The target was an endonuclease from Chitinophagaceae.

Target sequence: MYLVYVLYSDVGGCHYVGYTSNLPERMISHNEKGKGWTARWRPWRIIHTKEFSDKLEAMRYECWLKTGAGRDFIKQIVH

Starting nanobody, numbered sequentially along the chain: QVQLQESGGGLVQAGGSLRLSCAASGSTRRFVLTGWYRQAPGKEREFVAGIDLLGATYYADSVKGRFTISRDNAKNTVYLQMNSLKPEDTAVYYCAVARNITGPWSIYSGSGVDYWGQGTQVTVSS

The two are predicted to dock like this:
Amino acid sequence: MYLVYVLYSDVGGCHYVGYTSNLPERMISHNEKGKGWTARWRPWRIIHTKEFSDKLEAMRYECWLKTGAGRDFIKQIVH
Amino acid sequence: QVQLQESGGGLVQAGGSLRLSCAASGSTRRFVLTGWYRQAPGKEREFVAGIDLLGATYYADSVKGRFTISRDNAKNTVYLQMNSLKPEDTAVYYCAVARNITGPWSIYSGSGVDYWGQGTQVTVSS
């Protein structure tokens, strides 16, 4: 089971798209323990999630969210 | 497969405080939002407060500054601290969880809620 998610940072005015099979562990990494790009714009909130049983479908959806159409969708749901 | 148990409701005078608890049992690994909704007699159920897995909080305008939502992950429990209670806060309060969020509408409407608790009565007398 895979979850595709979109996070939004009010501080940064930016979003992050990812997927995971372990949502709680991944959220701790983004908001508390990780040191990557997402650590720079904490705190984050979850604005969209979608579940998939198939990894390839999750990856396909994640990829779509990173296109121009996906960014337009994200802009509509931020607020 | 998931059960939500609310507690902490009761009768209190206006200006008083109550703390509601929502304990979750069963498979809770994928819930991204836990929230409180309330329903007064003759009215539709309305959103009160919510907290997502990252700790971001949401409040209805009518309770901002008076109510605080928090979470204890070790106990699998979400709390609603209700201060400065008014008679208008009288309602059955329901705990709710959602596996998915899509924008603020899914949060405020409750359309994405997967499981509801049985409810706990809060009565605020003048």

All structures here were computed rather than measured, so every effect on binding is a prediction.

Trial 1 made the edit T102V in CDR3, and the variant underperformed in silico. The threonine had packed against the target's H48 and hydrogen-bonded to it. Valine, similar in size but lacking a hydroxyl, made only a backbone hydrogen bond there. The binder's R30 also lost its salt bridge to the target's E51, so the cost may not have been purely local. The starting design remained the baseline.

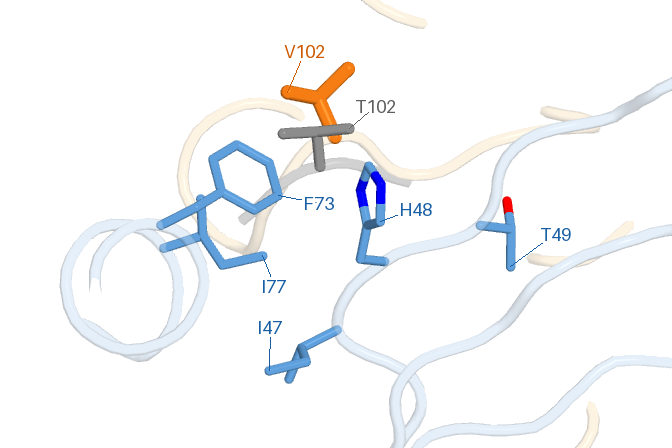
T102V beside the target's I47, H48 and T49, with the old side chain gray, the new one orange and target residues blue. In every panel, a dashed line is a polar contact in that particular model; the text goes by what most predictions agree on, which may be fewer bonds.

Trial 2 combined A56M/R99H/I101Y/P104M and was predicted to be damaging. In the binder, M56 still lay against the target's R45 and M104 against H79, while H99 and Y101 added hydrogen bonds to T49 and I46, respectively. However, CDR2 gave up some packing on I46 and M27. No single edit could be blamed, and the set was dropped.

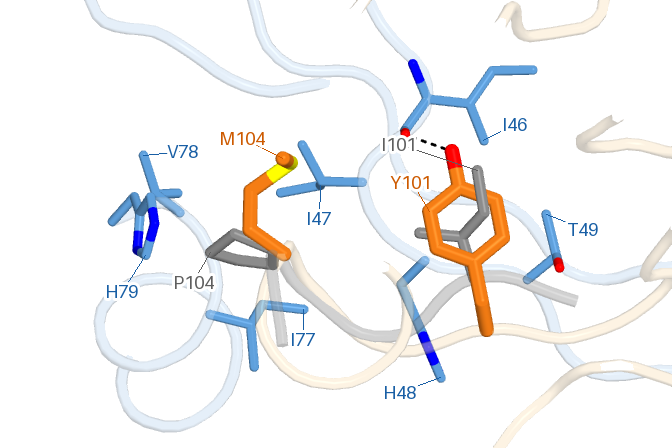
I101Y and P104M with target residues I46 to T49 and I77 to H79.

Trial 3, G103S, was expected to enhance affinity. Glycine had formed a backbone hydrogen bond with the target's strand at I47. Serine instead packed on the helix residue I77, and the binder's neighbouring P104 settled against I47. A small side chain apparently let CDR3 engage both strand and helix. This became the baseline.

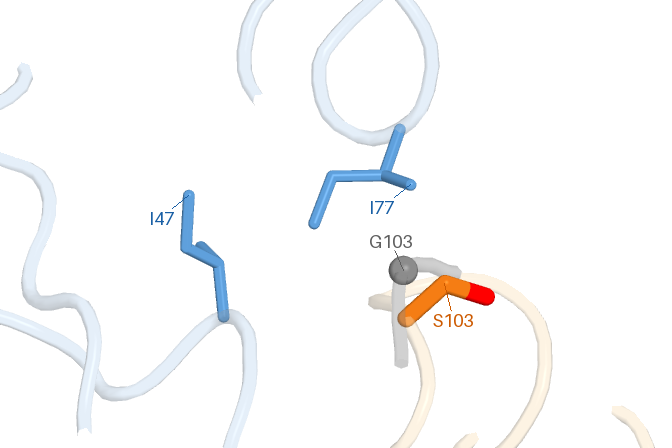
G103S with the target's I47 and I77.

In trial 4, I101L was predicted to be tolerated. Leucine kept the backbone hydrogen bonds to the target's T49 and the packing on I47, though not on I46. Backbone pairing, which either isomer can supply, probably mattered more than the exact branching. With no gain, isoleucine stayed.

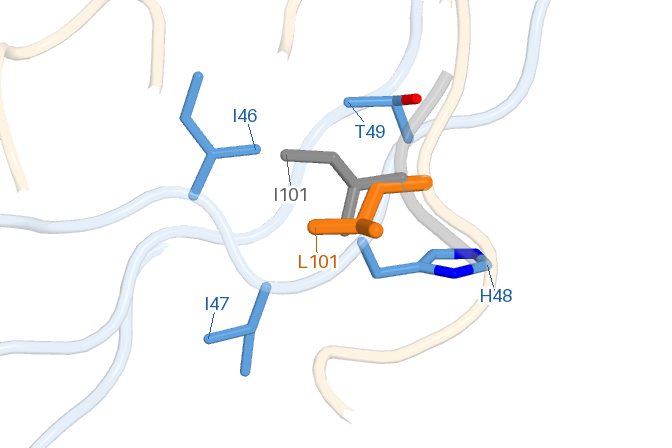
I101L along target residues I46 to T49.

Trial 5 placed R30I in CDR1, with no appreciable change in silico. Arginine had touched the target's M1 and formed a salt bridge with E51, whereas isoleucine rested on P24. The charge pair seemed replaceable by a nonpolar contact, but the baseline kept arginine.

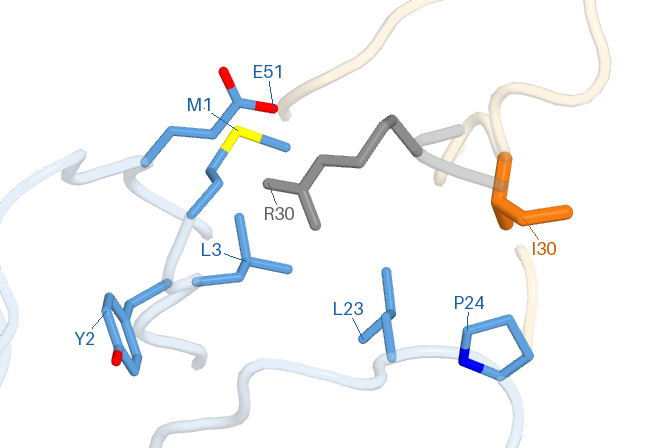
R30I near the target's M1, P24 and E51.

With L54F in trial 6, the modelled interface deteriorated. This CDR2 leucine had nestled among the target's L7, M27, N31, W44, R45 and I46. Phenylalanine reached Y5 and L23 but no longer packed on N31, W44 or R45. The largely hydrophobic pocket appeared to suit leucine's shape better than a rigid ring, and the edit was discarded.

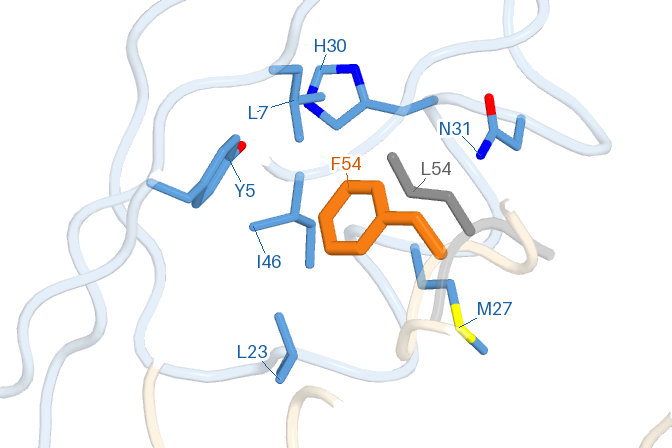
L54F among the target's Y5, L7, L23, M27, N31 and I46.

Trial 7, T102S, was neutral in the prediction and was not kept. In this baseline, the binder's residue 102 held the target's H48 through a backbone hydrogen bond, which serine preserved. Threonine's methyl group evidently added little.

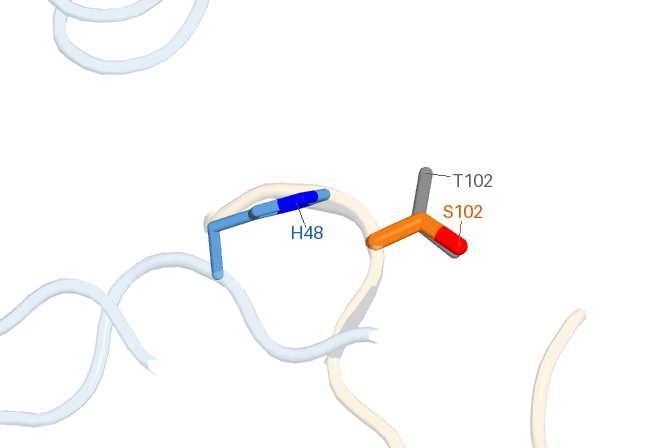
T102S next to the target's H48.

Trial 8 introduced R29V/L54V/I101N/P104V, which was expected to reduce affinity sharply. No reliable bound arrangement emerged, so there were no new contacts to inspect. Shortening L54 in its pocket and making I101 polar beside the target's I46 and I47 were plausible causes, though neither was isolated. The baseline stood.

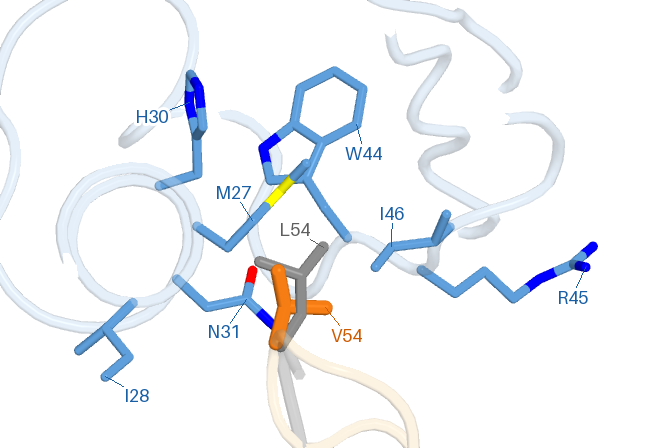
L54V, laid onto the earlier design's pose, near the target's M27, N31, W44 and I46.

Trial 9, W105A in CDR3, was predicted to be advantageous. Neither residue made lasting contact with the target. The binder's Y58 gained a hydrogen bond to the backbone of the target's I46, but that bond had also appeared in trials 6 and 7 without a net benefit. The contacts therefore did not explain the gain. A105 entered the baseline.

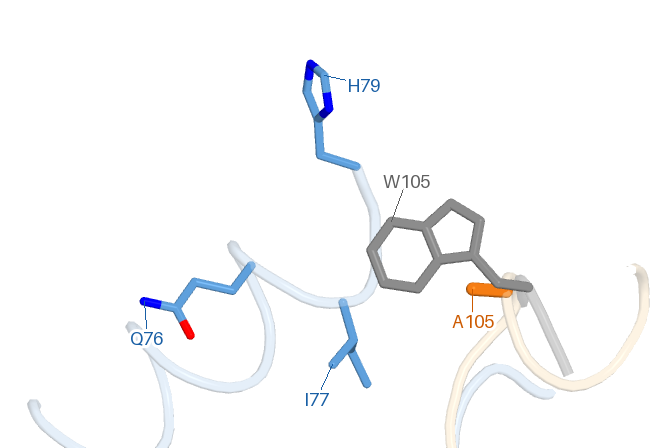
W105A with the target's Q76, I77 and H79.

Trial 10 made the edit P104R, and it underperformed in silico. Proline had packed on the target's I47 and I77. Arginine touched V78 and formed a backbone hydrogen bond with I77, but brought its positive charge close to the target's R45. Repulsion and the loss of nonpolar packing on I47 probably outweighed the additions, and proline was retained.

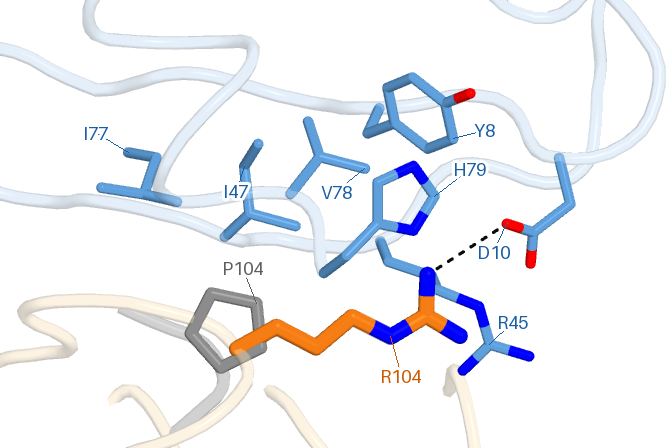
P104R among the target's R45, I47, I77 and V78.

In trial 11, A98L/P104M/S106A/Y108R improved the modelled interface. Methionine at 104 packed on the target's I47, V78 and H79 and made the backbone bond to I77, with no charge to oppose R45. The binder's R108 hydrogen-bonded to the backbone of H79, where tyrosine had made no stable contact. Positions 98 and 106 stayed off the interface. The gain belonged to the set, particularly as P104M had also featured in trial 2, and all four edits joined the baseline.

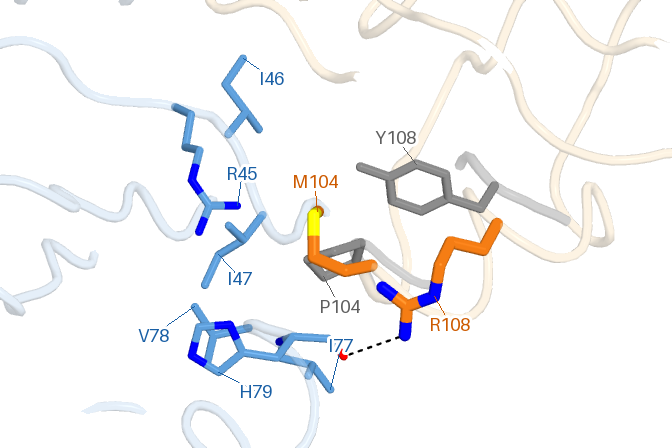
P104M and Y108R with the target's I47, I77, V78 and H79.

Trial 12, R108G, was expected to reduce affinity. Glycine could not replace arginine's hydrogen bond to the backbone of H79, the target's terminal residue. This single edit supported a real role for the long polar side chain, although glycine may also have loosened CDR3. Arginine stayed.

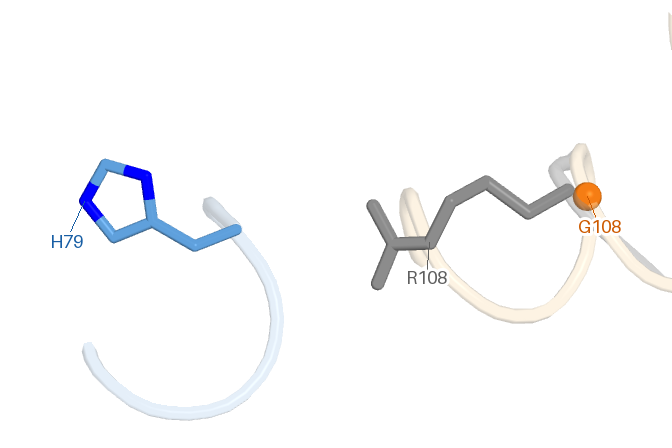
R108G near the target's H79.

T102D, in trial 13, was predicted to be tolerated and left the baseline unchanged. Aspartate preserved the backbone hydrogen bond to the target's H48. Threonine, serine and aspartate had now proved comparable, suggesting that a small polar residue sufficed, though valine had been tried only in the starting design.

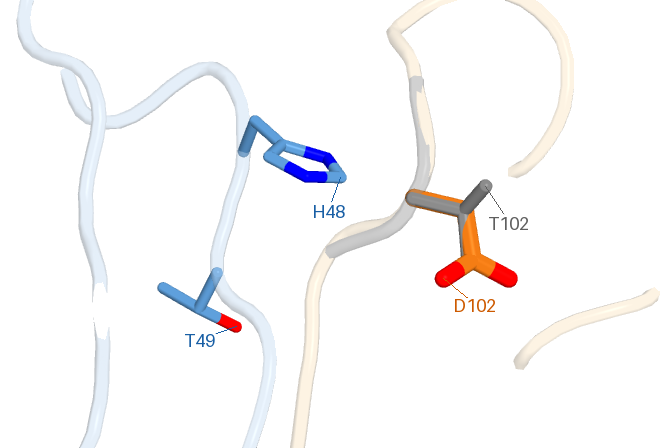
T102D beside the target's H48 and T49.

Trial 14 brought together L54T/Y58W/I101M/M104V, and the variant underperformed badly in silico. The modelled complex was too uncertain to interpret. Every edited residue had been engaged with the target: L54 in the pocket, Y58 against R45 and I46, I101 along the strand and M104 at the terminus. As in trial 8, a shorter residue at 54 came with valine at 104, but their effects could not be separated. None was carried forward.

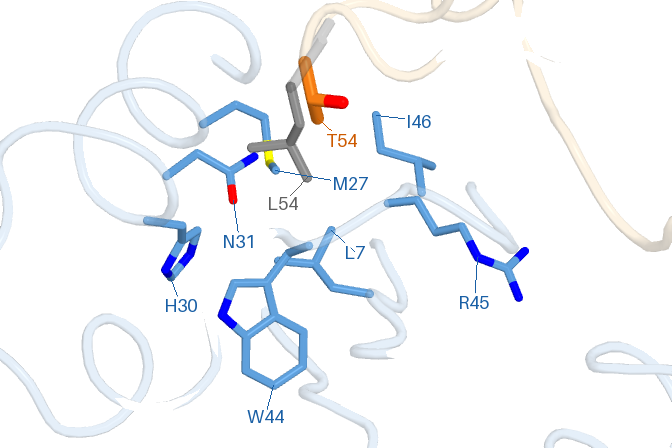
L54T among the target's L7, M27, N31, W44 and I46.

Trial 15, S103G/M104I/A105W/A106G, was predicted to be severely damaging. Glycine at 103 regained its backbone bond to the target's I47 but lost I77. Isoleucine at 104 touched only H79, and the binder's R108 lost its hydrogen bond. The set reversed the favorable edits of trials 3 and 9, and the loop's hold on the terminal helix seemed to unravel. It was rejected.

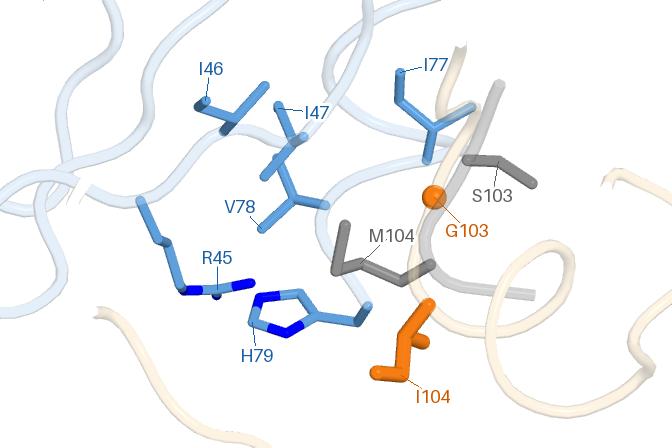
M104I and S103G with the target's I47, I77, V78 and H79.

With V32T/A56W/A105F/R108Q in trial 16, the modelled interface deteriorated greatly, leaving no trustworthy binding mode. In the baseline, V32 had packed on the target's I46 and T49, A56 on R45, and R108 had bonded to H79. Added polarity at 32, crowding at 56 or 105, or shorter reach at 108 could each have contributed. These edits were dropped too.

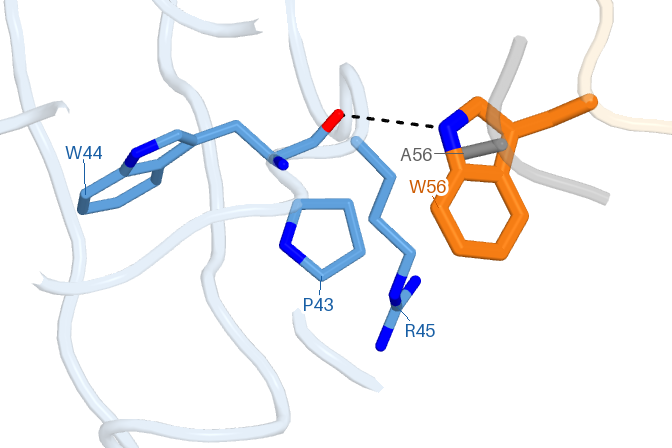
A56W beside the target's P43, W44 and R45.

Trial 17, R30Y, made little difference in silico and was not adopted. Tyrosine traded the salt bridge with the target's E51 for packing on L23 and P24. Like isoleucine earlier, it suggested that position 30 could use either the charged partner or the nearby nonpolar surface.

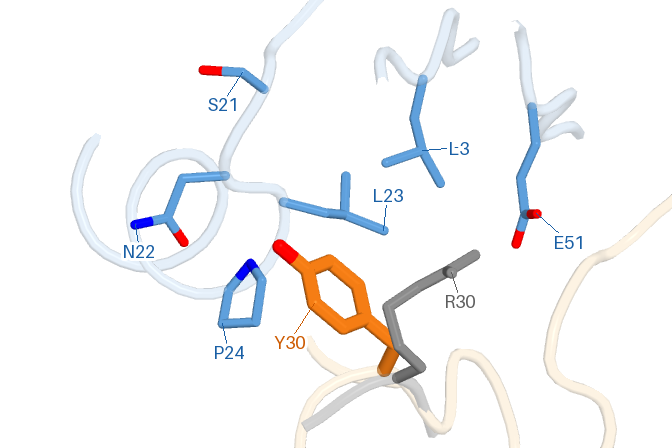
R30Y near the target's L23, P24 and E51.

The best design overall came from trial 11. It carried A98L/G103S/P104M/W105A/S106A/Y108R, all in CDR3, and was predicted to bind far better than the start, with a confidently modelled interface.

Final sequence: QVQLQESGGGLVQAGGSLRLSCAASGSTRRFVLTGWYRQAPGKEREFVAGIDLLGATYYADSVKGRFTISRDNAKNTVYLQMNSLKPEDTAVYYCAVLRNITSMAAIRSGSGVDYWGQGTQVTVSS

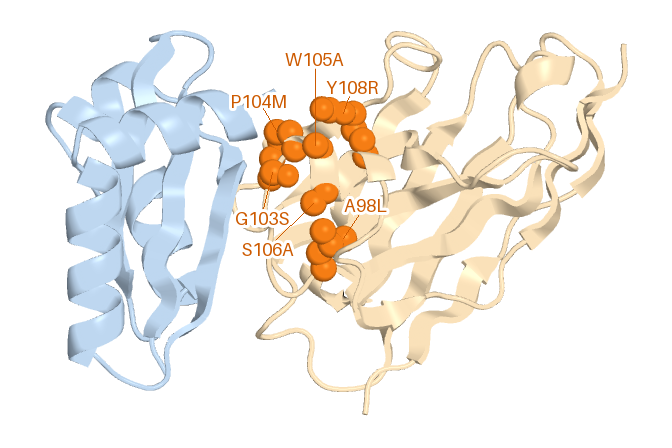
The final complex, with the target pale blue, the binder pale orange and side chains that differ from the start as orange spheres.

The predictions favored a binder that held three parts of this target. In the pocket lined by L7, M27, W44 and I46, they favored leucine at binder position 54, with L53 covering the adjacent helix and A56 and Y58 against R45. Along the strand from I46 to T49, they favored backbone pairing through an aliphatic residue at 101, followed by a small polar residue at 102. At the terminal stretch from I77 to H79, the best combination was serine at 103, uncharged methionine at 104 and arginine at 108, with alanine preferred to tryptophan at 105. Position 30 was permissive.

The predictions argued against phenylalanine at 54, a positive charge at 104 near the target's R45, and glycine at 108. Valine at 102 was disfavored in the one setting tested. Shorter residues at 54 and bulky ones at 56 also deserved caution, although they appeared only alongside other edits.